# Editing a nanobody against a fucolectin-4-like protein

Target, a fucolectin-4-like protein from Cyprinoidei (possibly a single domain): MLGSCTHTAGDNPWWRLALKEVHKVIRVSITNRGDCCAERIIGAQIRIGNSLANNGNSNELTAIFDFIQSGETKTFDFKPVKGRFVNIFLPGQGKYLTLCEVNVFAVKETPECSCVSN

Starting nanobody: EVQLVESGGGLVQPGGSLRLSCAASGVNIKNSITGWFRQAPGKGREFVATHINLGHFTRTNYADSVKGRFTISRDNAGNSVYLQMNSLRAEDTAVYYCLFMDYRDTDPIDSYQYWGQGTQVTVSS

Co-folded model of the target and the binder:
Amino acid sequence: MLGSCTHTAGDNPWWRLALKEVHKVIRVSITNRGDCCAERIIGAQIRIGNSLANNGNSNELTAIFDFIQSGETKTFDFKPVKGRFVNIFLPGQGKYLTLCEVNVFAVKETPECSCVSN
Amino acid sequence: EVQLVESGGGLVQPGGSLRLSCAASGVNIKNSITGWFRQAPGKGREFVATHINLGHFTRTNYADSVKGRFTISRDNAGNSVYLQMNSLRAEDTAVYYCLFMDYRDTDPIDSYQYWGQGTQVTVSS
Repeated sequence: MLGSCTHTAGDNPWWRLALKEVHKVIRVSITNRGDCCAERIIGAQIRIGNSLANNGNSNELTAIFDFIQSGETKTFDFKPVKGRFVNIFLPGQGKYLTLCEVNVFAVKETPECSCVSN
Repeated sequence: EVQLVESGGGLVQPGGSLRLSCAASGVNIKNSITGWFRQAPGKGREFVATHINLGHFTRTNYADSVKGRFTISRDNAGNSVYLQMNSLRAEDTAVYYCLFMDYRDTDPIDSYQYWGQGTQVTVSS
């Protein structure tokens, strides 16, 4: 894996995507680092909502990471969650949060639409 | 003081079974992530299994190499995690480590990750 990665070290590291407006978030995919330390991502959380309380880490918990093989991508599918902020949050002291690619899949809120196009 | 003590390792013939135990003290495994990793001589630490039980999220995951042969389980009352290993093969020879992550949904800064000291499993004729 040679794509760019973000690395955040310290206590309770986190990453956030701020959407321009509220969306229904339906899927998030994450690519784990390919060089070492693949286990470090275990226990990270996906939090989605509209609040910046606790840096956005107190929004609805939508997924929790288990093990992702080195360099592999894990896709989390869940029931739609409305939000502007999508956080990936790894609680704990002395942690390392490494994200090599994050893709967020969301749809605009359209009350008249009865179907979802991908 | 947190301690994780693995036991149940030993020497077993191919095709045999072992049950590993990880007794936790100083923490409560009820709302936690638990798991097993292993390390063979000269290799890095390899994922074996995880069990997530955090409120609304319950999920068990296994490495492809052990699916159908190994089963992770818990005894919340006894504060212990188990790994039942069946149909053992020579390639399962390793030191097995339990993983415990204390997780608190409402106070994330107190979450910690702990490893046991390991227990040796040897699969040999």

The site centers on target strands bearing hydrophobic Leu61, Ile64 and Phe89 and polar Gln45 and Arg47, with Ile42, Asp66, Phe67 and Pro91 in loops. The binder's CDR2 lies along target Leu61 to Asp66, its framework covers Ile42 and Phe67, and its CDR3 reaches Gln45, Arg47, Phe89 and Lys95. Numbering is sequential along each chain and follows no antibody scheme.

All structures and binding effects here are computed predictions, not experimental findings. Each trial edits the parent sequence, meaning the best design so far.

## 1. Lysine in place of Arg59

Arg59, in the binder's CDR2, forms a salt bridge with target Asp66 and a hydrogen bond to the backbone of target Ile64. Lysine, when placed in the parent sequence, shifts predicted binding unfavorably. The variant has no reliable pose. Since the charge is preserved, the likely loss is arginine's branched guanidinium group, which can serve both partners at once.

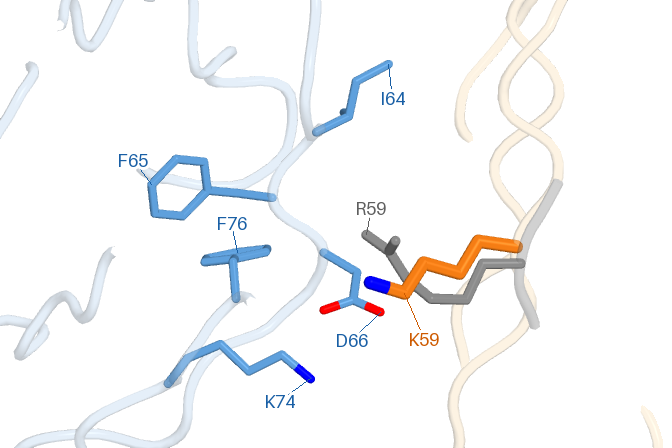
Lysine (orange) in place of Arg59 (gray), with target Ile64, Phe65 and Asp66 (blue). Dashes in these pictures mark polar contacts in a single prediction; the text follows the consensus of the predictions, so the two can differ.

## 2. Glutamate in place of Tyr103

Tyr103, in CDR3, rests against target Gln45 and hydrogen-bonds to both Gln45 and Arg47. Comparing glutamate with the parent sequence, the predicted advantage goes to the parent. The model cannot place this variant with confidence. Glutamate could in principle pair with target Arg47, but apparently cannot stand in for the aromatic side chain.

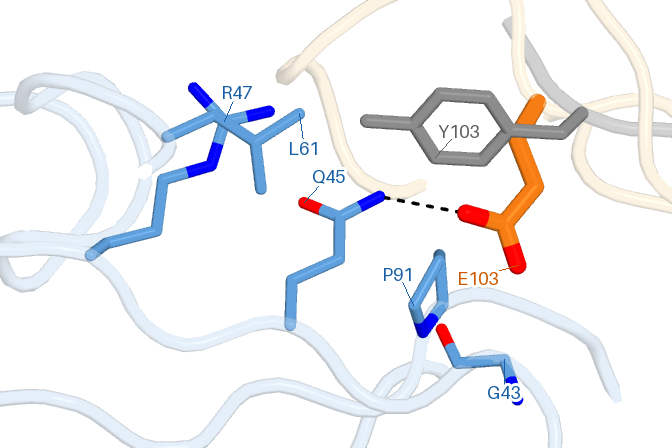
Glutamate in place of Tyr103, with target Gly43, Gln45 and Arg47.

## 3. Alanine in place of Ser111

Ser111, in CDR3, only grazes target Gly92 and Gln93. If this edit were made, the model predicts, binding would be greatly improved. Ala111 settles against target Pro91 and binder Ile109 gains contact with target Phe89, although binder Tyr103 no longer rests on target Gln45. A methyl group probably suits this nonpolar patch better than a hydroxyl that needs a partner. Ala111 is carried forward.

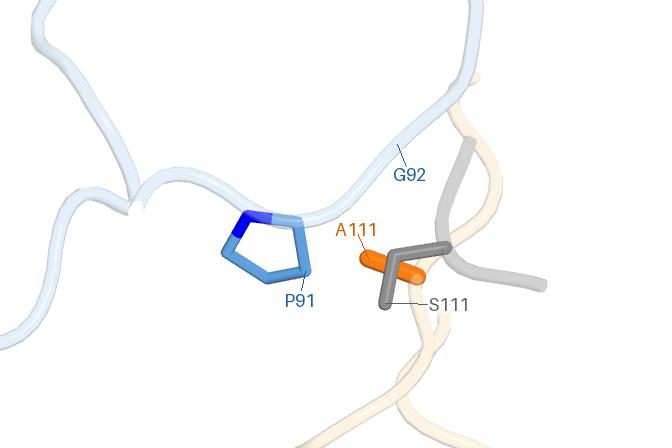
Alanine in place of Ser111, with target Pro91 and Gly92.

## 4. Valine in place of Tyr103

In the new parent sequence, Tyr103 hydrogen-bonds to the backbone of target Gly43. For the valine variant, predicted affinity falls sharply. Val103 merely brushes target Gln45 and has no side-chain group for hydrogen bonding. Taken with glutamate, this suggests that the position benefits from tyrosine's reach, ring or hydroxyl.

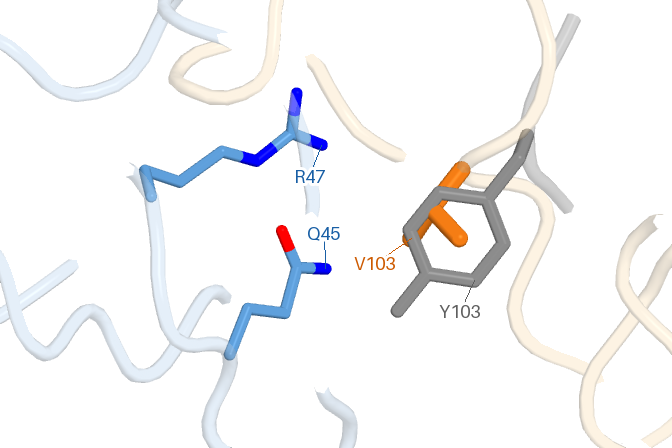
Valine in place of Tyr103, with target Gln45 and Arg47 and the old binder laid onto the new pose.

## 5. Glutamate in place of Ile33, methionine in place of Phe57

Ile33, in CDR1, contacts target Ile42 and Ile64, while Phe57, in CDR2, lies across target Leu61 through Ile64. The variant is predicted to perform far worse than the parent sequence, and no dependable pose emerges. A charge beside hydrophobic residues could be costly, as could losing a flat ring against the strand, but the effects cannot be separated.

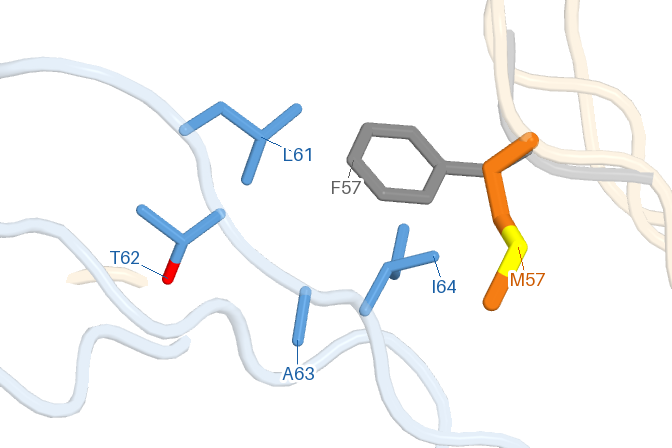
Methionine in place of Phe57, laid onto the earlier pose, with target Leu61 through Ile64.

## 6. Alanine in place of Pro108, threonine in place of Ile109

In CDR3, Pro108 touches target Leu61 and hydrogen-bonds through its backbone to target Gln45, while Ile109 leans on target Phe89. Placed in the parent sequence, these edits shift predicted binding favorably.

The Gln45 bond and Phe89 contact persist, and the backbone of binder Asp107 gains a hydrogen bond to target Arg47, though binder Met101 leaves target Ile42. The loop may settle more comfortably, but neither edit can take the credit alone. Both are carried forward.

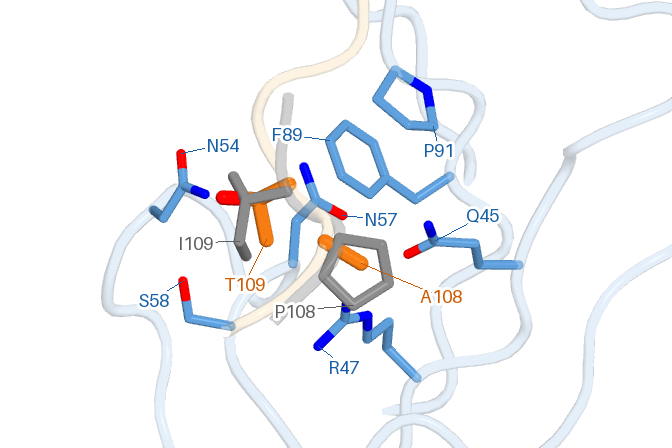
Alanine in place of Pro108 and threonine in place of Ile109, with target Gln45, Arg47 and Phe89.

## 7. Threonine in place of Ile33, tyrosine in place of Gln113

Binder Ile33 now only skims target Ile42, Gly43 and Ile64, and Gln113, in CDR3, hydrogen-bonds to target Lys95. Between variant and parent sequence, the parent holds a large predicted advantage.

Tyr113 lies against target Lys95 and hydrogen-bonds to the target backbone at Ile42 and Pro91. However, Thr33 makes no lasting contact, and binder Phe37 and Ile52 lose their packing on target Glu39 and Asp66, respectively. The new bonds may come at the expense of the wider fit, with either edit responsible.

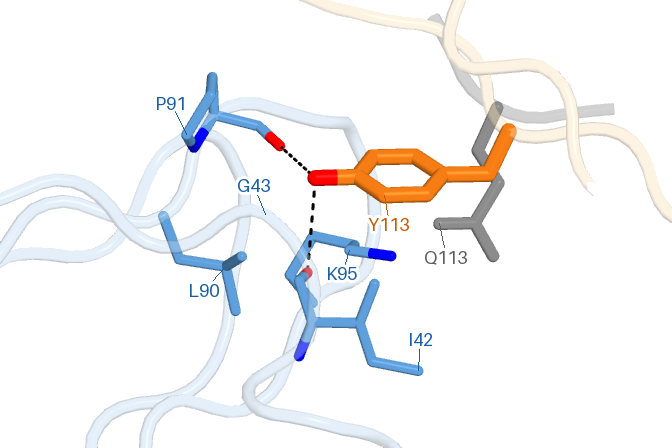
Tyrosine in place of Gln113, with target Ile42, Pro91 and Lys95.

## 8. Lysine in place of Ile52

Ile52, in CDR2, sits against target Ile64 and Asp66. For the lysine variant, predicted affinity falls steeply relative to the parent sequence. Lys52 hydrogen-bonds to the Ile64 backbone and touches Asp66, which also gains contacts from binder Thr50 and Asn61. But binder Arg59 loses its bonds to those same target residues, so lysine appears to displace a more valuable neighbor.

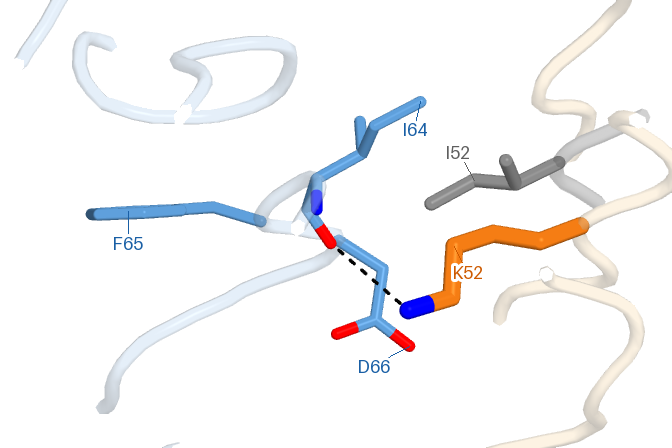
Lysine in place of Ile52, with target Ile64, Phe65 and Asp66.

## 9. Tyrosine in place of Ile52, leucine in place of Thr109

Binder Ile52 contacts target Ile64 and Asp66, and binder Thr109 meets target Phe89. The variant is expected to perform far worse than the parent sequence. Its placement is uncertain, so contacts offer no explanation. Tyrosine may crowd CDR2, though this trial cannot apportion the blame.

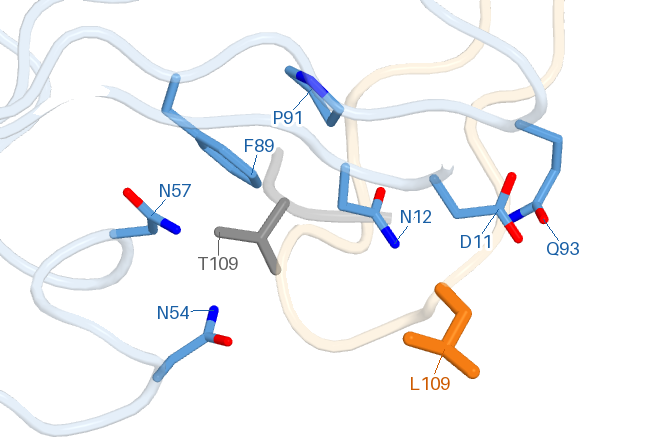
Leucine in place of Thr109, laid onto the earlier pose, with target Asn54, Phe89 and Pro91.

## 10. Arginine in place of Ile52

Binder Ile52 shares its target partners, Ile64 and Asp66, with binder Arg59. Arginine, when placed in the parent sequence, shifts modelled binding very unfavorably. No trustworthy pose results. By analogy with lysine, a long cationic side chain may compete with Arg59 or simply not fit.

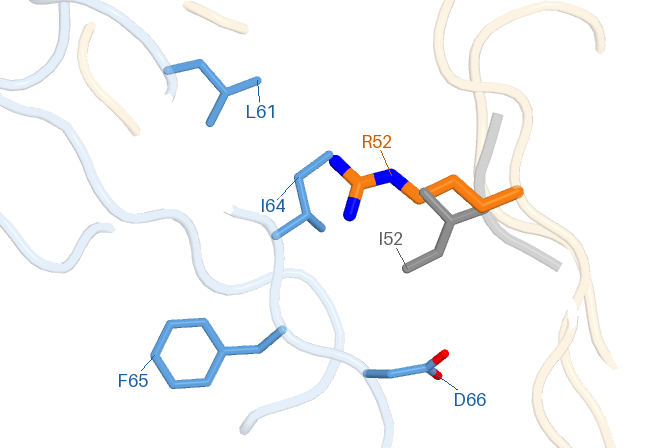
Arginine in place of Ile52, laid onto the earlier pose, with target Ile64, Phe65 and Asp66.

## 11. Phenylalanine in place of Ile33, arginine in place of Tyr103

Both binder residues make only light contact in the parent sequence, Ile33 with target Ile42, Gly43 and Ile64, and Tyr103 with target Gly43, Gln45 and Pro91. If these edits were made, binding would be expected to suffer severely. The pose is unresolved. Added bulk in CDR1 or repulsion from target Arg47 could each contribute; light contact need not mean a position is free to change.

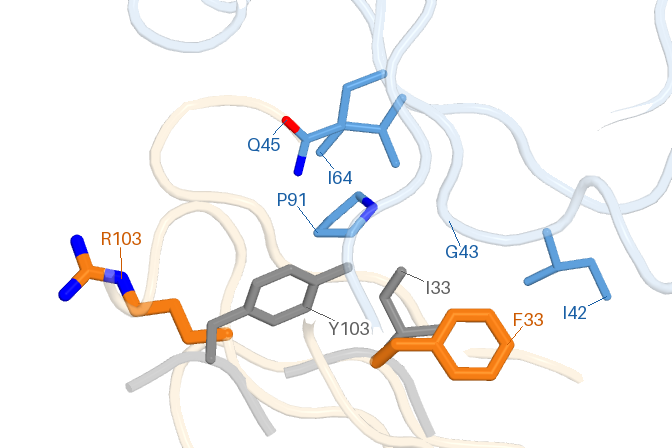
Phenylalanine in place of Ile33 and arginine in place of Tyr103, laid onto the earlier pose, with target Ile42, Gln45 and Ile64.

## 12. Leucine in place of Thr109

Thr109, in CDR3, rests on target Phe89. For the leucine variant, predicted affinity stays about level. Leu109 brushes Phe89 and nearby target residues, while binder Ile33 regains packing on target Ile42 and binder Tyr103 its bond to the target Gly43 backbone. These changes may offset each other, and the tie points to Tyr52 as the problem in trial 9. The parent sequence keeps threonine.

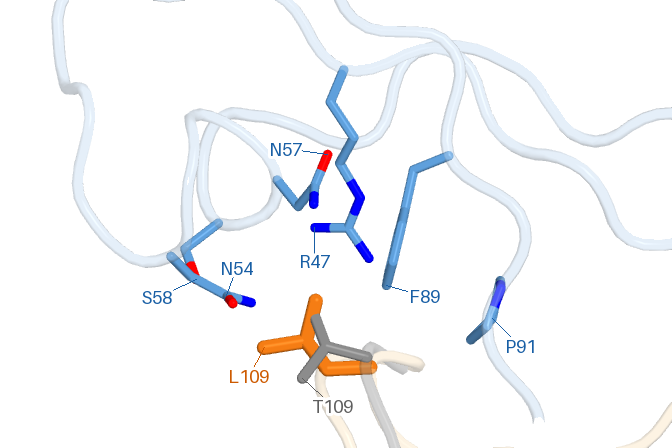
Leucine in place of Thr109, with target Arg47, Phe89 and Pro91.

## 13. Arginine in place of His56

His56, in CDR2, has no persistent contact with the target. The arginine variant is predicted to perform better than the parent sequence. Arg56 forms a salt bridge with target Glu60 and a hydrogen bond to the backbone of target Leu61. Meanwhile, binder Ile33 gains packing on target Ile64 as binder Leu54 loses it. Arginine's length and charge probably let it engage partners that histidine leaves unused. Arg56 is carried forward.

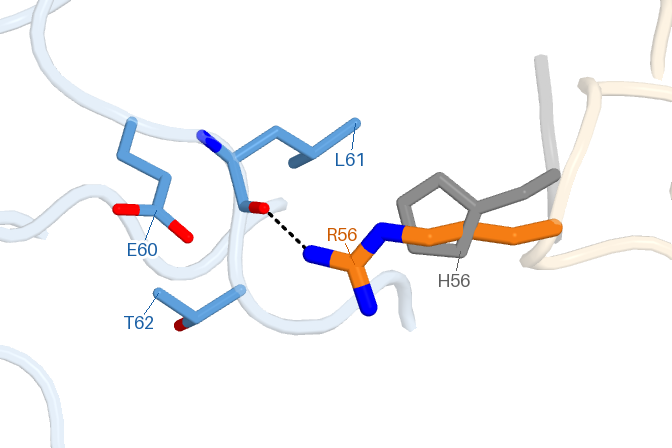
Arginine in place of His56, with target Glu60, Leu61 and Thr62.

## 14. Leucine in place of Ile52, valine in place of Asp102

Binder Ile52 still touches target Ile64 and Asp66, whereas Asp102, in CDR3, has no regular target partner. In predicted binding, the advantage goes to the parent sequence. Leu52 keeps only the Ile64 contact, Val102 is likewise without a partner, and binder Met101 returns to target Ile42. The lost Asp66 contact may matter, but so might an indirect effect on CDR3.

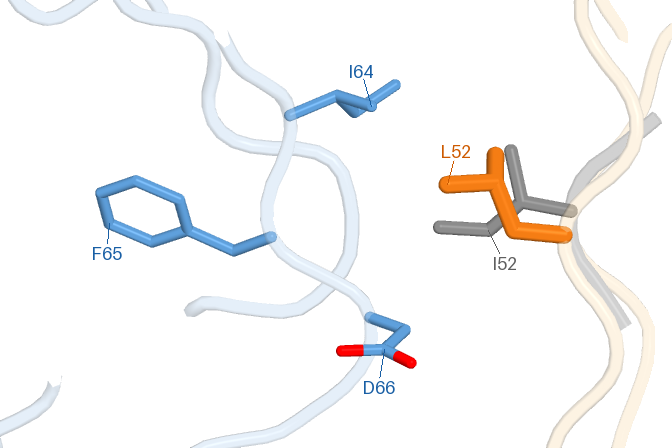
Leucine in place of Ile52, with target Ile64, Phe65 and Asp66.

## 15. Leucine in place of Ile52

Here the edit to binder Ile52, beside target Ile64 and Asp66, stands alone. If it were made, binding would probably be compromised, according to the model. Leu52 again misses Asp66, and binder Tyr112 loses contact with target Gln93. Leucine could thus account for the preceding result by itself. Because it matches isoleucine in size, the position of the branch seems to matter.

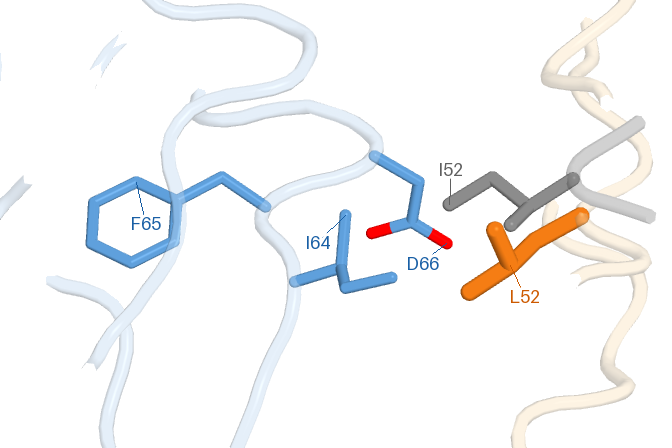
Leucine in place of Ile52, with target Ile64, Phe65 and Asp66.

## 16. Arginine in place of Asp110

Asp110, in CDR3, makes no sustained target contact. For the arginine variant, computed affinity stays roughly level with the parent sequence. Arg110 only grazes target Pro91, so the side chain probably faces mostly solvent, where reversing its charge matters little. Asp110 stays.

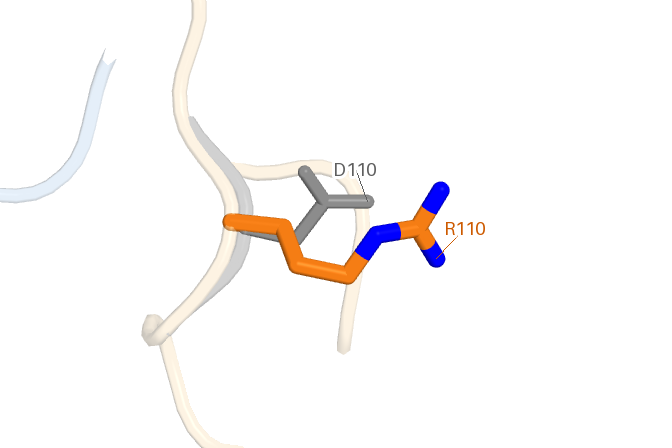
Arginine in place of Asp110, with no target residue close enough to draw.

## 17. Leucine in place of Ala108

Ala108, in CDR3, hydrogen-bonds through its backbone to target Gln45. The leucine variant is predicted to perform on par with the parent sequence. The bond survives, while binder Leu54 replaces Ile33 and Ile52 against target Ile64. An interaction made by the backbone plausibly accommodates either side chain. Ala108 is retained.

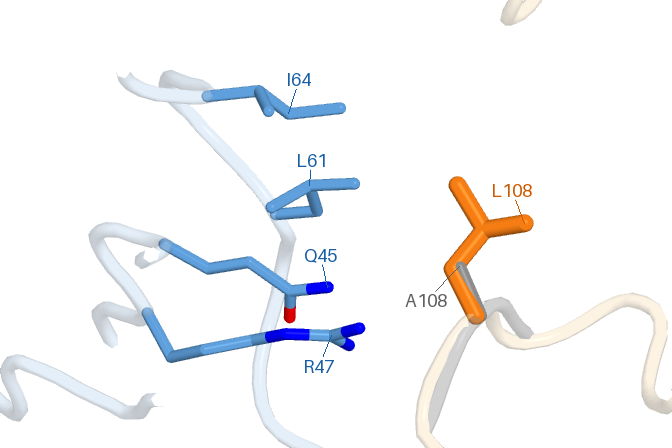
Leucine in place of Ala108, with target Gln45, Arg47, Leu61 and Ile64.

## 18. Tyrosine in place of Ile52

Binder Ile52, lying against target Ile64 and Asp66, is the only residue edited. Tyrosine, when placed in the parent sequence, causes a large unfavorable shift in predicted binding. The model finds no convincing pose. This agrees with trial 9 and suggests a space too closely fitted to isoleucine to accept a ring.

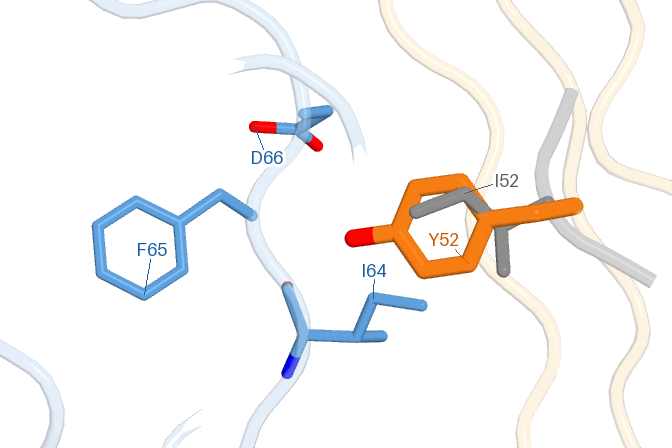
Tyrosine in place of Ile52, laid onto the earlier pose, with target Ile64, Phe65 and Asp66.

## What this target wants from a binder

The best design carries Arg56, Ala108, Thr109 and Ala111. It is predicted to bind far better than the starting nanobody, with a confidently modelled interface.

Final sequence: EVQLVESGGGLVQPGGSLRLSCAASGVNIKNSITGWFRQAPGKGREFVATHINLGRFTRTNYADSVKGRFTISRDNAGNSVYLQMNSLRAEDTAVYYCLFMDYRDTDATDAYQYWGQGTQVTVSS

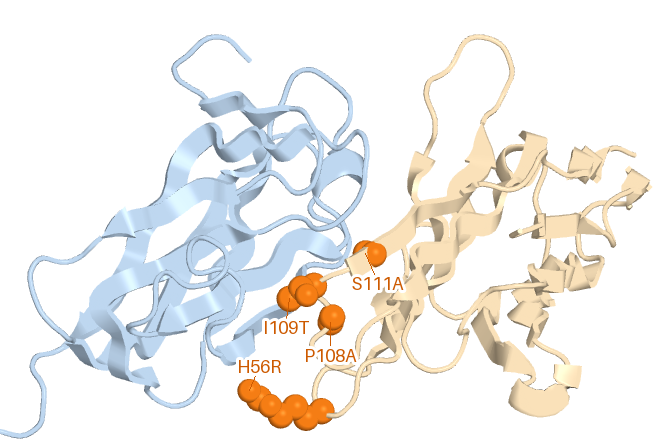
The whole final complex, with the target pale blue, the binder pale orange and side chains that differ from the start as orange spheres.

In CDR2, the predictions favor arginines at 56 and 59, each pairing with a target carboxylate (Glu60 and Asp66, respectively) while hydrogen-bonding to the target backbone. Between them, binder Phe57 covers the strand and Ile52 fits against target Ile64 and Asp66. Binder Ile33, Phe37 and Phe47 extend the hydrophobic contact to target Ile42 and Phe67, though their individual contributions, like that of Phe57, are not isolated.

In CDR3, the predictions favor small, nonpolar alanine at 111 against target Pro91, tyrosine at 103, and a backbone at 107 and 108 that can bond to target Arg47 and Gln45. Binder positions 108 and 109 tolerate leucine, and 110 tolerates arginine, without predicted gain.

They argue against lysine at 59, glutamate or valine at 103, and cationic, aromatic or even differently branched side chains at 52. Position 33 deserves caution, since every variant edited there fares far worse in the model, although each carries another edit too. New polar contacts look most useful when they reach unclaimed target groups and leave existing bonds intact.